# Editing an antibody against a DUF1127 protein

The target was a DUF1127 domain-containing protein from Rhodobacterales.

Target sequence: MACATNIHSPQARAADRLAAWWDTLQEAINRRLMMRRTVRELNQLSDRELSDLGIARYEIRRIAWHAAYGK

Starting antibody Fv: VH: QVQLQQSGPGLVKPSQTLSLTCGISGDSVTNSGAFWNWLRQSPSRGLEWLGRTRYDSSWRNDYAVSMKSRITINPDTSRNQFSLQLNSVTPEDTAVYYCARGGGGSGRPGRGGLAVWGRGTLVTVSS VL: QSVLTQPPSASGTPGQRVTISCSGSSSDGVYLPWNWYQQVPGKPPKLLIYYYDRRPSGVSDRFSGSKSGTSASLAISGLQSEDEADYYCEALSIRRRRWVFGGGTKLTVL

This is the structural model for those sequences.
Amino acid sequence: MACATNIHSPQARAADRLAAWWDTLQEAINRRLMMRRTVRELNQLSDRELSDLGIARYEIRRIAWHAAYGK
Amino acid sequence: QVQLQQSGPGLVKPSQTLSLTCGISGDSVTNSGAFWNWLRQSPSRGLEWLGRTRYDSSWRNDYAVSMKSRITINPDTSRNQFSLQLNSVTPEDTAVYYCARGGGGSGRPGRGGLAVWGRGTLVTVSS
Amino acid sequence: QSVLTQPPSASGTPGQRVTISCSGSSSDGVYLPWNWYQQVPGKPPKLLIYYYDRRPSGVSDRFSGSKSGTSASLAISGLQSEDEADYYCEALSIRRRRWVFGGGTKLTVL
Repeated sequence: MACATNIHSPQARAADRLAAWWDTLQEAINRRLMMRRTVRELNQLSDRELSDLGIARYEIRRIAWHAAYGK
Repeated sequence: QVQLQQSGPGLVKPSQTLSLTCGISGDSVTNSGAFWNWLRQSPSRGLEWLGRTRYDSSWRNDYAVSMKSRITINPDTSRNQFSLQLNSVTPEDTAVYYCARGGGGSGRPGRGGLAVWGRGTLVTVSS
Repeated sequence: QSVLTQPPSASGTPGQRVTISCSGSSSDGVYLPWNWYQQVPGKPPKLLIYYYDRRPSGVSDRFSGSKSGTSASLAISGLQSEDEADYYCEALSIRRRRWVFGGGTKLTVL
């Protein structure tokens, strides 16, 4: 009996909300870091190196955005 | 419709040079929109990219780091083909070898993968 | 050792949905985009998915791709006996400046 009532306690619901918020925040940070890292790493390549990978320099931000935020 | 026809010997002795050829129909080896790749596959190592050649104002070759000292990929515009030479082979080089065309695969984000493959050539390295 | 890690095997029964994972190392940084290949025994690999989730002409919409972080997944819905094959992932490693492959997953339809 005690186990069922503890599932619905205010402390358990608050902890669940804090965990969900933290996961959401961490995901947002990770996506932003991924985009920034992708832009930085691709911009370090020469125009020739980018062409050999099939990337134009003007595409870097679009490719990085899709890698970080796209599905 | 692009097609690739592989040819070359299936048996090579250790320390010799493995040599394979990939003929191209339906496209030109000088098409700057295409990358011309060699790959291999063995049960123990899986699918392994070896290198590629591409024409973009000049010929550009890229090789896997592990193969760089032993590999050469040569285009032949007069025959519309490209070849693989792998020097100093050992039994660990035994595999099925594939040529493949990518317009973006193994080299072009957003433009596709390796959509056209040769049939494969089993090359055995044995005394 | 393949740069991308796939489970060596997967299985399902006809009609089920099966997912095959593919993971890159976080120390390699960013992988983009993800491609998938199907290989029926005795034949060369066939392009199944490119640019994360796009299908070439002639590939069933039962196949779908997705990604998260340094990982990608291939999903096969409505599993059929013809889906029994090896599946390989591929991605561009920016750090390595080349396309890299997974070790392959053998899918068995029970």

All structures and binding outcomes here were predictions drawn from modeled interfaces, not measurements.

## CDR-L1 and the helix around R37

The first variant was L:G29->W (H: and L: mark the antibody's heavy and light chains, each numbered sequentially; target residues have no prefix). This CDR-L1 glycine had only grazed R37. Computed binding went up, and the variant became the incumbent, the design on which further edits were made. The tryptophan lay against R37 and E41. Its broad ring probably covered enough of the helix to outweigh two losses, the H:R111 salt bridge to E59 and the packing of L:V30 against T38.

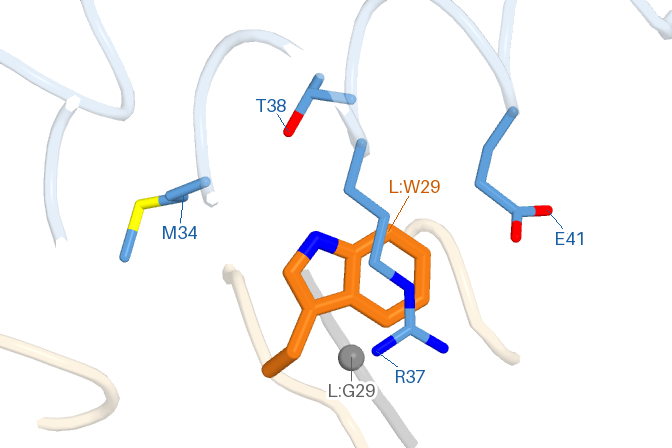
L:G29->W beside M34, R37, T38 and E41, with the old side chain in gray, the new one in orange and target residues in blue. In every panel, a dashed line is a polar contact in that particular model; only those that persist from model to model count as bonds in the text.

## The heavy-chain loops and CDR-L2

H:R108->G removed a CDR-H3 arginine that had made a backbone hydrogen bond to E59. Computed binding held about level, and the incumbent stayed. The glycine had no lasting contact, but H:R111 regained its salt bridge to E59, which may have compensated despite bringing it near the positive R62.

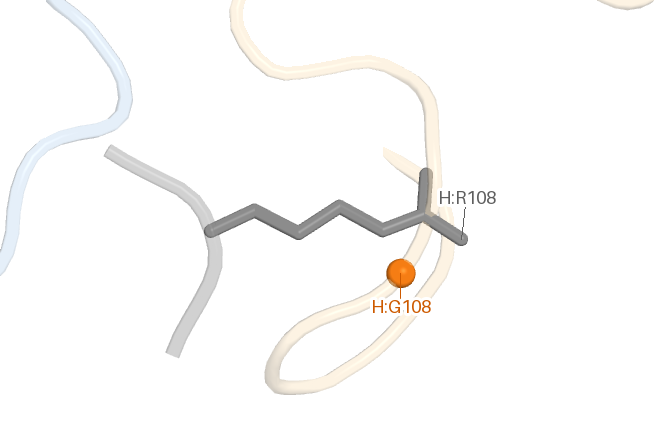
H:R108->G, with the old binder overlaid on the new pose and no target residue near enough to draw.

In CDR-L2, L:Y51->Q replaced a tyrosine that had hydrogen-bonded to R62 and H66 and rested against the latter. Computed binding went down. Glutamine kept none of these contacts, and a backbone hydrogen bond between framework residue L:K67 and K71 also disappeared. A flexible amide was apparently a poor substitute for the ring.

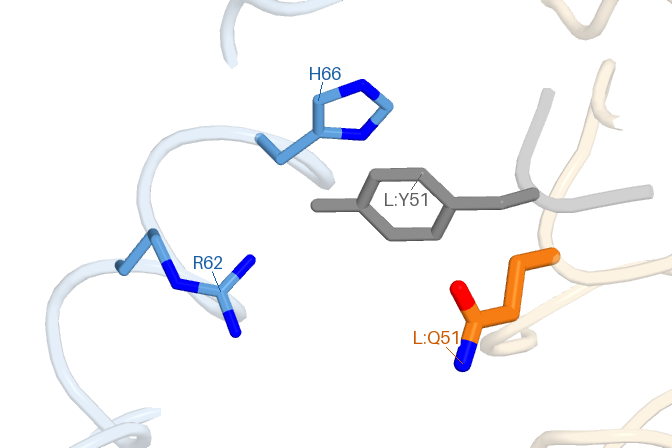
L:Y51->Q beside R62 and H66.

H:S58->N changed a CDR-H2 serine that had just brushed R48. The edit made little difference to computed binding and was not kept. Asparagine found no steady partner, suggesting that this peripheral position contributed little with either side chain.

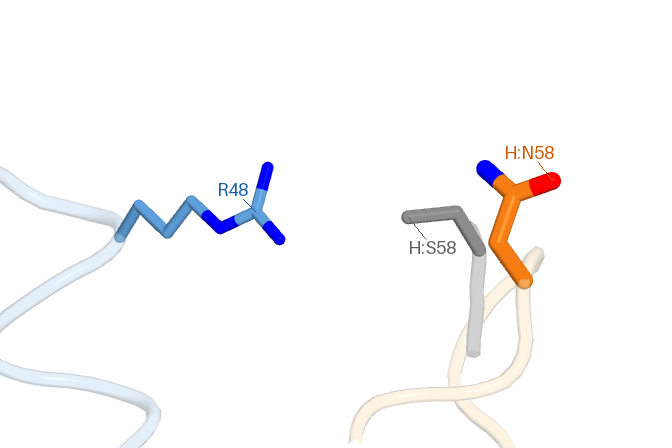
H:S58->N near R48.

The variant H:F35->N/H:P109->H altered a CDR-H1 phenylalanine lying against D52 and G54 and a CDR-H3 proline lying against I63. Computed binding fell. The asparagine lost touch with the target, and the histidine only skimmed G54 and E59. H:R54 gained a salt bridge to D52, but L:Y51 lost its bond to R62 and L:R97 came off L45. Giving up nonpolar packing was a likely cause, though neither edit was tested alone.

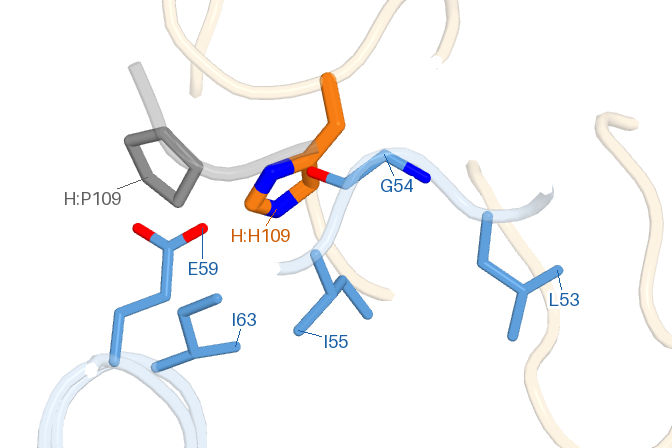
H:P109->H among L53, G54, I55, E59 and I63, with the old binder overlaid on the new pose.

H:R60->T/L:L32->Y changed two separate patches. The CDR-H2 arginine had formed a salt bridge with D52 while pressing against the like-charged R48, and the CDR-L1 leucine had touched I63 and A67. Together the edits lowered computed binding. Threonine hydrogen-bonded to R48 but gave up D52. Tyrosine added H66 to the leucine's contacts, while L:Y51 lost its H66 packing and R62 bond, and L:K67 its A67 packing. Either the missing salt bridge or crowding by the larger ring could have been responsible.

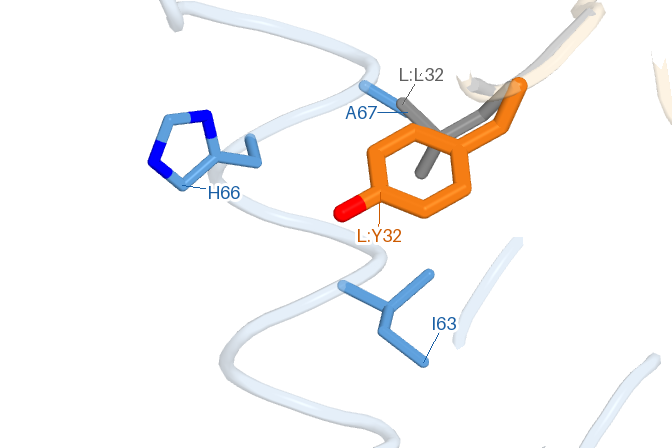
L:L32->Y beside I63, H66 and A67.

H:R60->Y/H:R111->N replaced the same arginine beside R48 and D52, along with a CDR-H3 arginine that had rested on G54. Computed binding dropped. Tyrosine still lay against R48, which gained a salt bridge from H:D56, but the asparagine made no stable contact. Both variants at H:R60 had sacrificed its bridge to D52, a plausible shared cost that neither isolated.

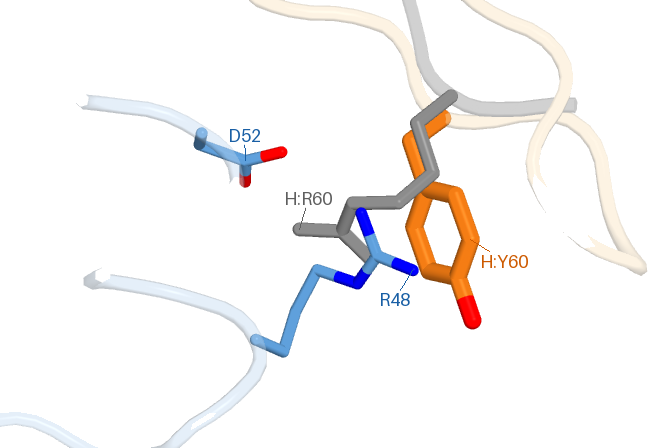
H:R60->Y beside R48 and D52.

## The light-chain loops and CDR-H3

L:W29->Q exchanged the tryptophan covering R37 and E41 for a smaller, polar residue. This sent computed binding down. Glutamine hydrogen-bonded to R37 without reproducing the packing, and L:Y51 lost its bond to R62. An exposed hydrogen bond competes with water, and this one was probably worth less than the surface the ring had buried.

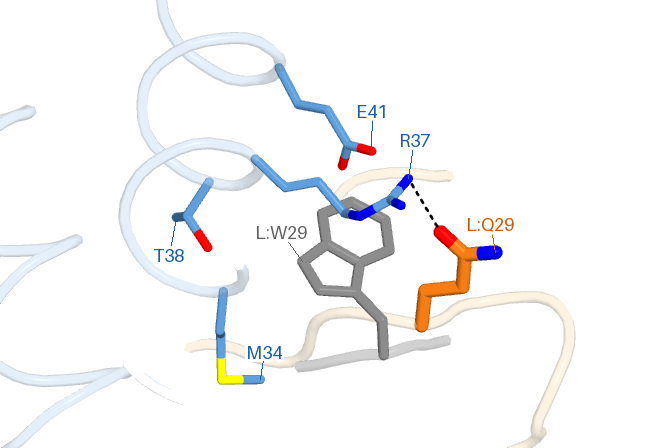
L:W29->Q beside M34, R37, T38 and E41.

H:G110->Q/L:Y51->T changed a CDR-H3 glycine with no steady contact and the tyrosine that had engaged R62 and H66. Computed binding was essentially unchanged, so the incumbent remained. Threonine lost the tyrosine's contacts, and glutamine only grazed G54. However, H:P109 now also lay against G54 and H:R111 bridged to E59, so gains in CDR-H3 may have offset the loss in CDR-L2.

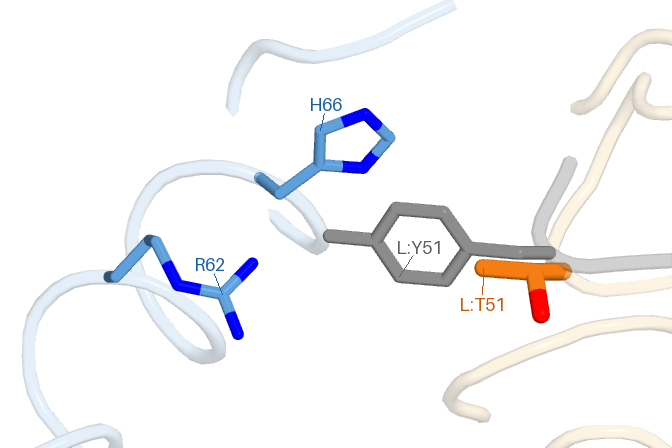
L:Y51->T beside R62 and H66.

Next, H:R111->N/L:W29->D replaced the arginine on G54 and the tryptophan on R37 and E41. Computed binding declined. Asparagine held no contact, and aspartate scarcely reached R37 despite their opposite charges. Lost packing at either site could have explained the result.

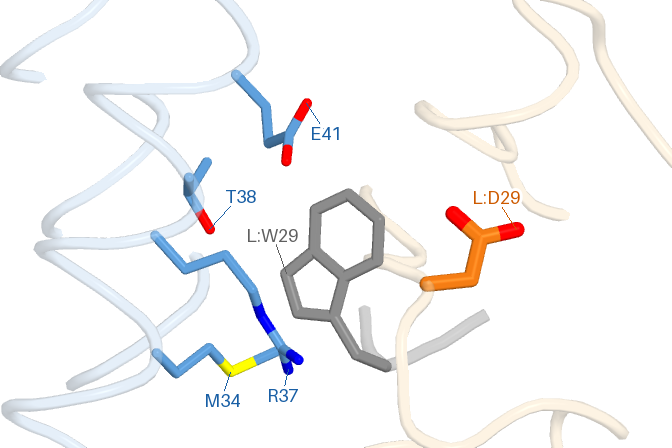
L:W29->D beside M34, R37, T38 and E41.

In CDR-L3, L:R97->T shortened an arginine that had leaned on L45. The result was lower computed binding. Threonine made only a glancing contact with L53, and H:R108 ended up near the like-charged R62. Arginine's long hydrocarbon stem can pack against a leucine, and threonine probably lacked that reach.

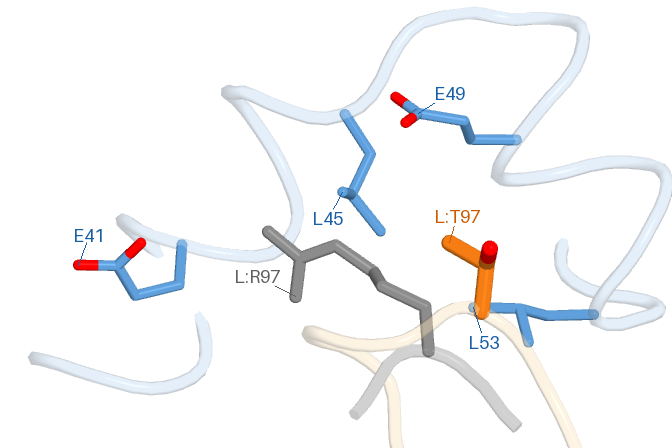
L:R97->T among E41, L45, E49 and L53.

L:W29->D was then made alone, taking the ring away from R37 and E41. Computed binding went down here too. Aspartate again hardly met R37, although L:D28 gained a backbone hydrogen bond to it and L:V30 settled against T38. A negative charge apparently could not replace the ring's packing, perhaps partly because E41 was also nearby.

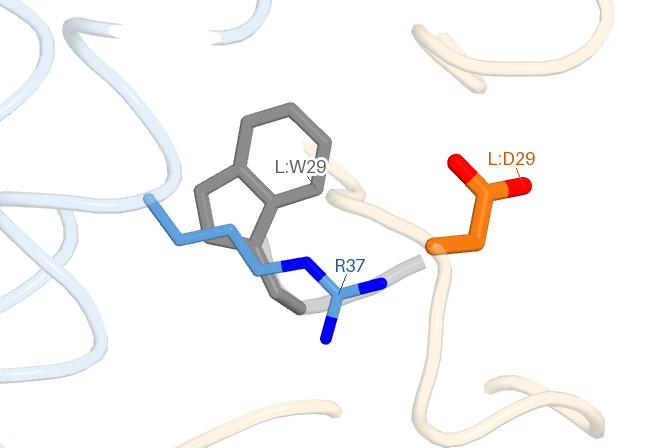
L:W29->D near R37, with the old binder overlaid on the new pose.

H:R111->H/L:L32->F put rings in place of the arginine on G54 and the leucine on I63 and A67. Computed binding fell below the incumbent's. Histidine only brushed G54, while phenylalanine touched I63, H66 and A67. L:Y52 gained contacts with K71, but L:K67 lost its A67 packing and its backbone bond to K71. Both variants with an aromatic residue replacing L:L32 had thus disturbed L:K67, hinting at crowding, though each carried a second edit.

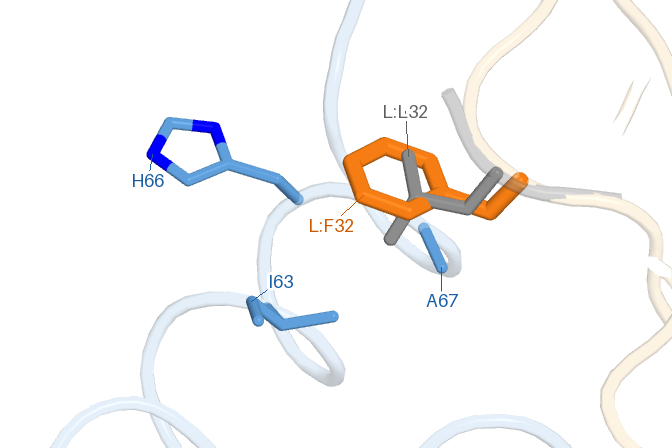
L:L32->F beside I63, H66 and A67.

H:G107->Y/L:P33->E changed a CDR-H3 glycine that had lightly touched Y58, E59 and R62, and a CDR-L1 proline with no lasting contact. Computed binding rose, and both edits joined L:W29 in a new incumbent. Tyrosine lay against R62, glutamate grazed I63, and H:R111 recovered its salt bridge to E59, while L:Y51 lost its bond to R62. Aromatic rings pair well with arginine's flat charged group, but removing the proline might also have let CDR-L1 adjust, so the credit belonged to the pair.

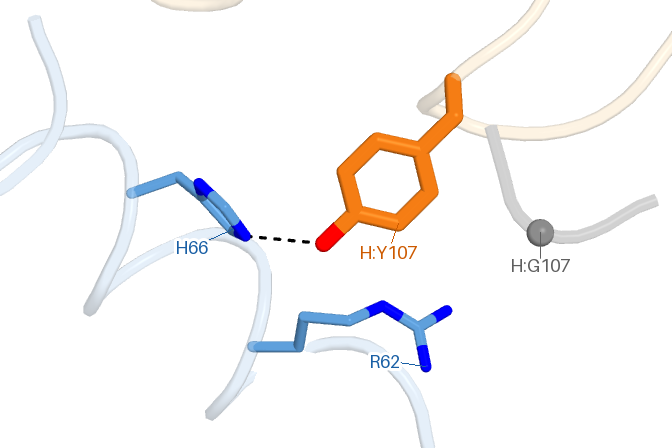
H:G107->Y beside R62 and H66, with the old binder overlaid on the new pose.

## The surface from E41 to E49

L:W29->G/L:I94->P restored glycine in place of the tryptophan, by then touching R37, T38 and E41, and replaced a CDR-L3 isoleucine resting on L42. Computed binding went up, making this variant the incumbent. Proline fitted against both E41 and L42. Glycine barely reached E41, but neighboring L:V30 now covered R37 and T38 and made a backbone hydrogen bond to E41. The loops seemed to have found another way to cover this helix, in which the tryptophan was dispensable. Neither edit was tested alone in this background.

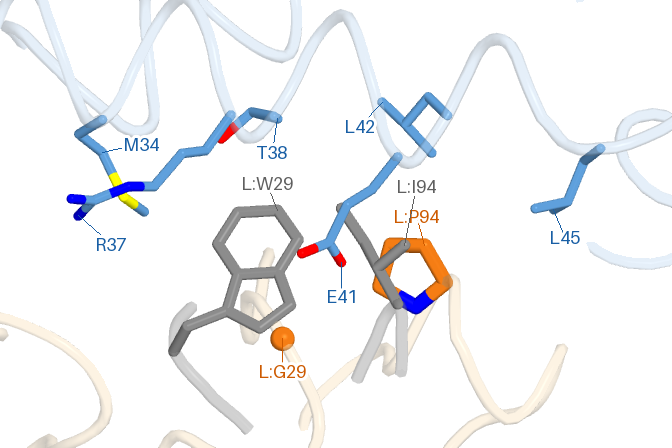
L:W29->G/L:I94->P beside M34, R37, T38, E41, L42 and L45.

L:W34->A/L:R97->K altered a CDR-L1 tryptophan with no steady target contact and the arginine that now lay along L45 and E49, forming a salt bridge with the latter. Computed binding hardly moved, and neither edit was retained. Lysine kept the packing and salt bridge at E49 but lost L45, while L:K67 gained a hydrogen bond to the H66 backbone. Another long, positive side chain seemed able to do much of the arginine's work.

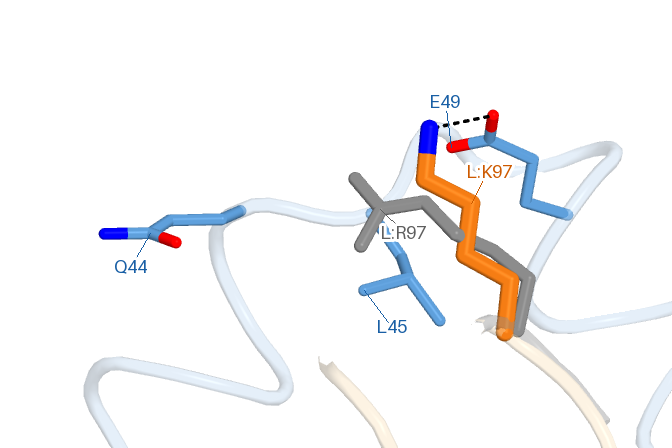
L:R97->K beside Q44, L45 and E49.

## The surface from S51 to I63

H:D56->R reversed the charge of a CDR-H2 residue that had no stable contact in the incumbent. With computed binding about the same, the edit was left behind. Arginine merely skimmed S51, consistent with a peripheral position, and H:R108 lost a salt bridge to E59 at no evident cost.

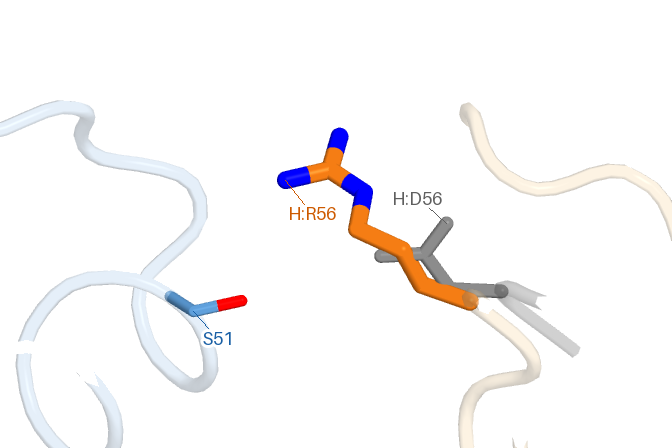
H:D56->R near S51, with the old binder overlaid on the new pose.

H:R111->N replaced an arginine that by now touched G54, I55 and I63, hydrogen-bonded to the G54 backbone and bridged to E59, while sitting close to R62. Computed binding stayed roughly level, and the incumbent stood. Asparagine made no steady contact, and H:R60 gained packing against R48. Relief of repulsion from R62 may have helped, but the contacts did not explain why so much could be lost so cheaply.

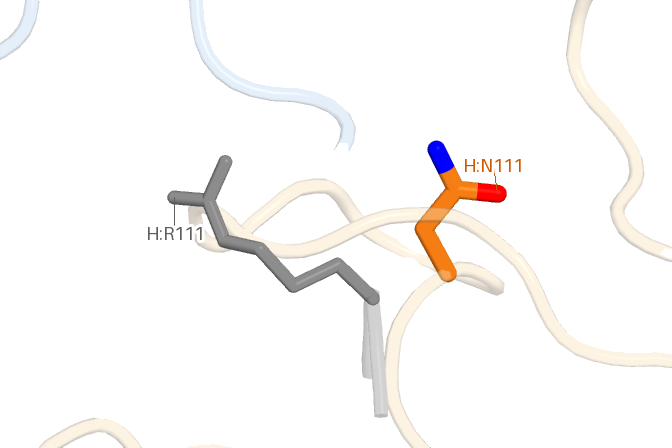
H:R111->N, with the old binder overlaid on the new pose and no target residue within drawing range.

## The whole interface

The best design carried H:G107->Y/L:P33->E/L:I94->P, with the original L:G29 restored. Its computed binding was far above that of the starting antibody, and its interface was predicted with confidence.

Final antibody Fv: VH: QVQLQQSGPGLVKPSQTLSLTCGISGDSVTNSGAFWNWLRQSPSRGLEWLGRTRYDSSWRNDYAVSMKSRITINPDTSRNQFSLQLNSVTPEDTAVYYCARGGGGSYRPGRGGLAVWGRGTLVTVSS VL: QSVLTQPPSASGTPGQRVTISCSGSSSDGVYLEWNWYQQVPGKPPKLLIYYYDRRPSGVSDRFSGSKSGTSASLAISGLQSEDEADYYCEALSPRRRRWVFGGGTKLTVL

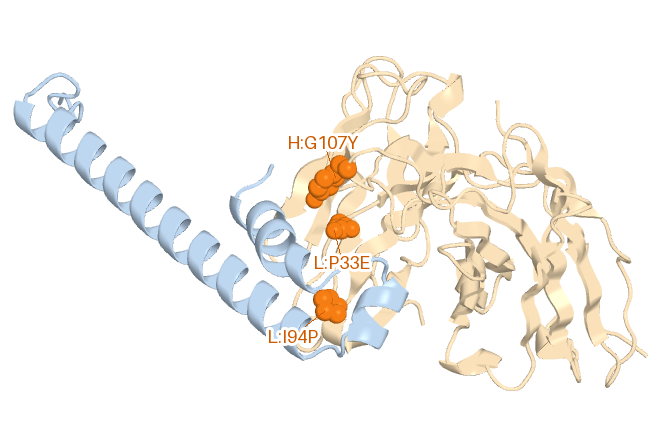
The final complex, with the target in pale blue, the binder in pale orange and side chains that differ from the start as orange spheres.

The predictions favored close packing along the target helix from M34 to L42. L:W29 helped supply it at first, whereas the best design combined L:G29 with compact, nonpolar L:V30, L:L32 and L:P94, plus a salt bridge from L:R95 to E41. Farther along, L:L92 covered L53, and the site beside L45 and E49 appeared to suit a long, positive side chain such as L:R97.

On the helix bearing R62 and H66, the favored design used aromatic residues: H:Y107, which arrived beside R62 in the same variant as L:E33, then L:Y51 on H66 and L:Y52 on A67. H:R52 and L:K67 supplied hydrogen bonds to the target backbone. H:R108 and H:R111 both paired with E59, although each had been replaced singly with little change in computed binding.

The predictions argued against glutamine or aspartate in place of L:W29, glutamine in place of L:Y51 and threonine in place of L:R97. Less firmly, because the evidence came from paired edits, they also disfavored enlarging L:L32 to an aromatic residue, removing H:R60, or trading H:F35 and H:P109 for polar residues.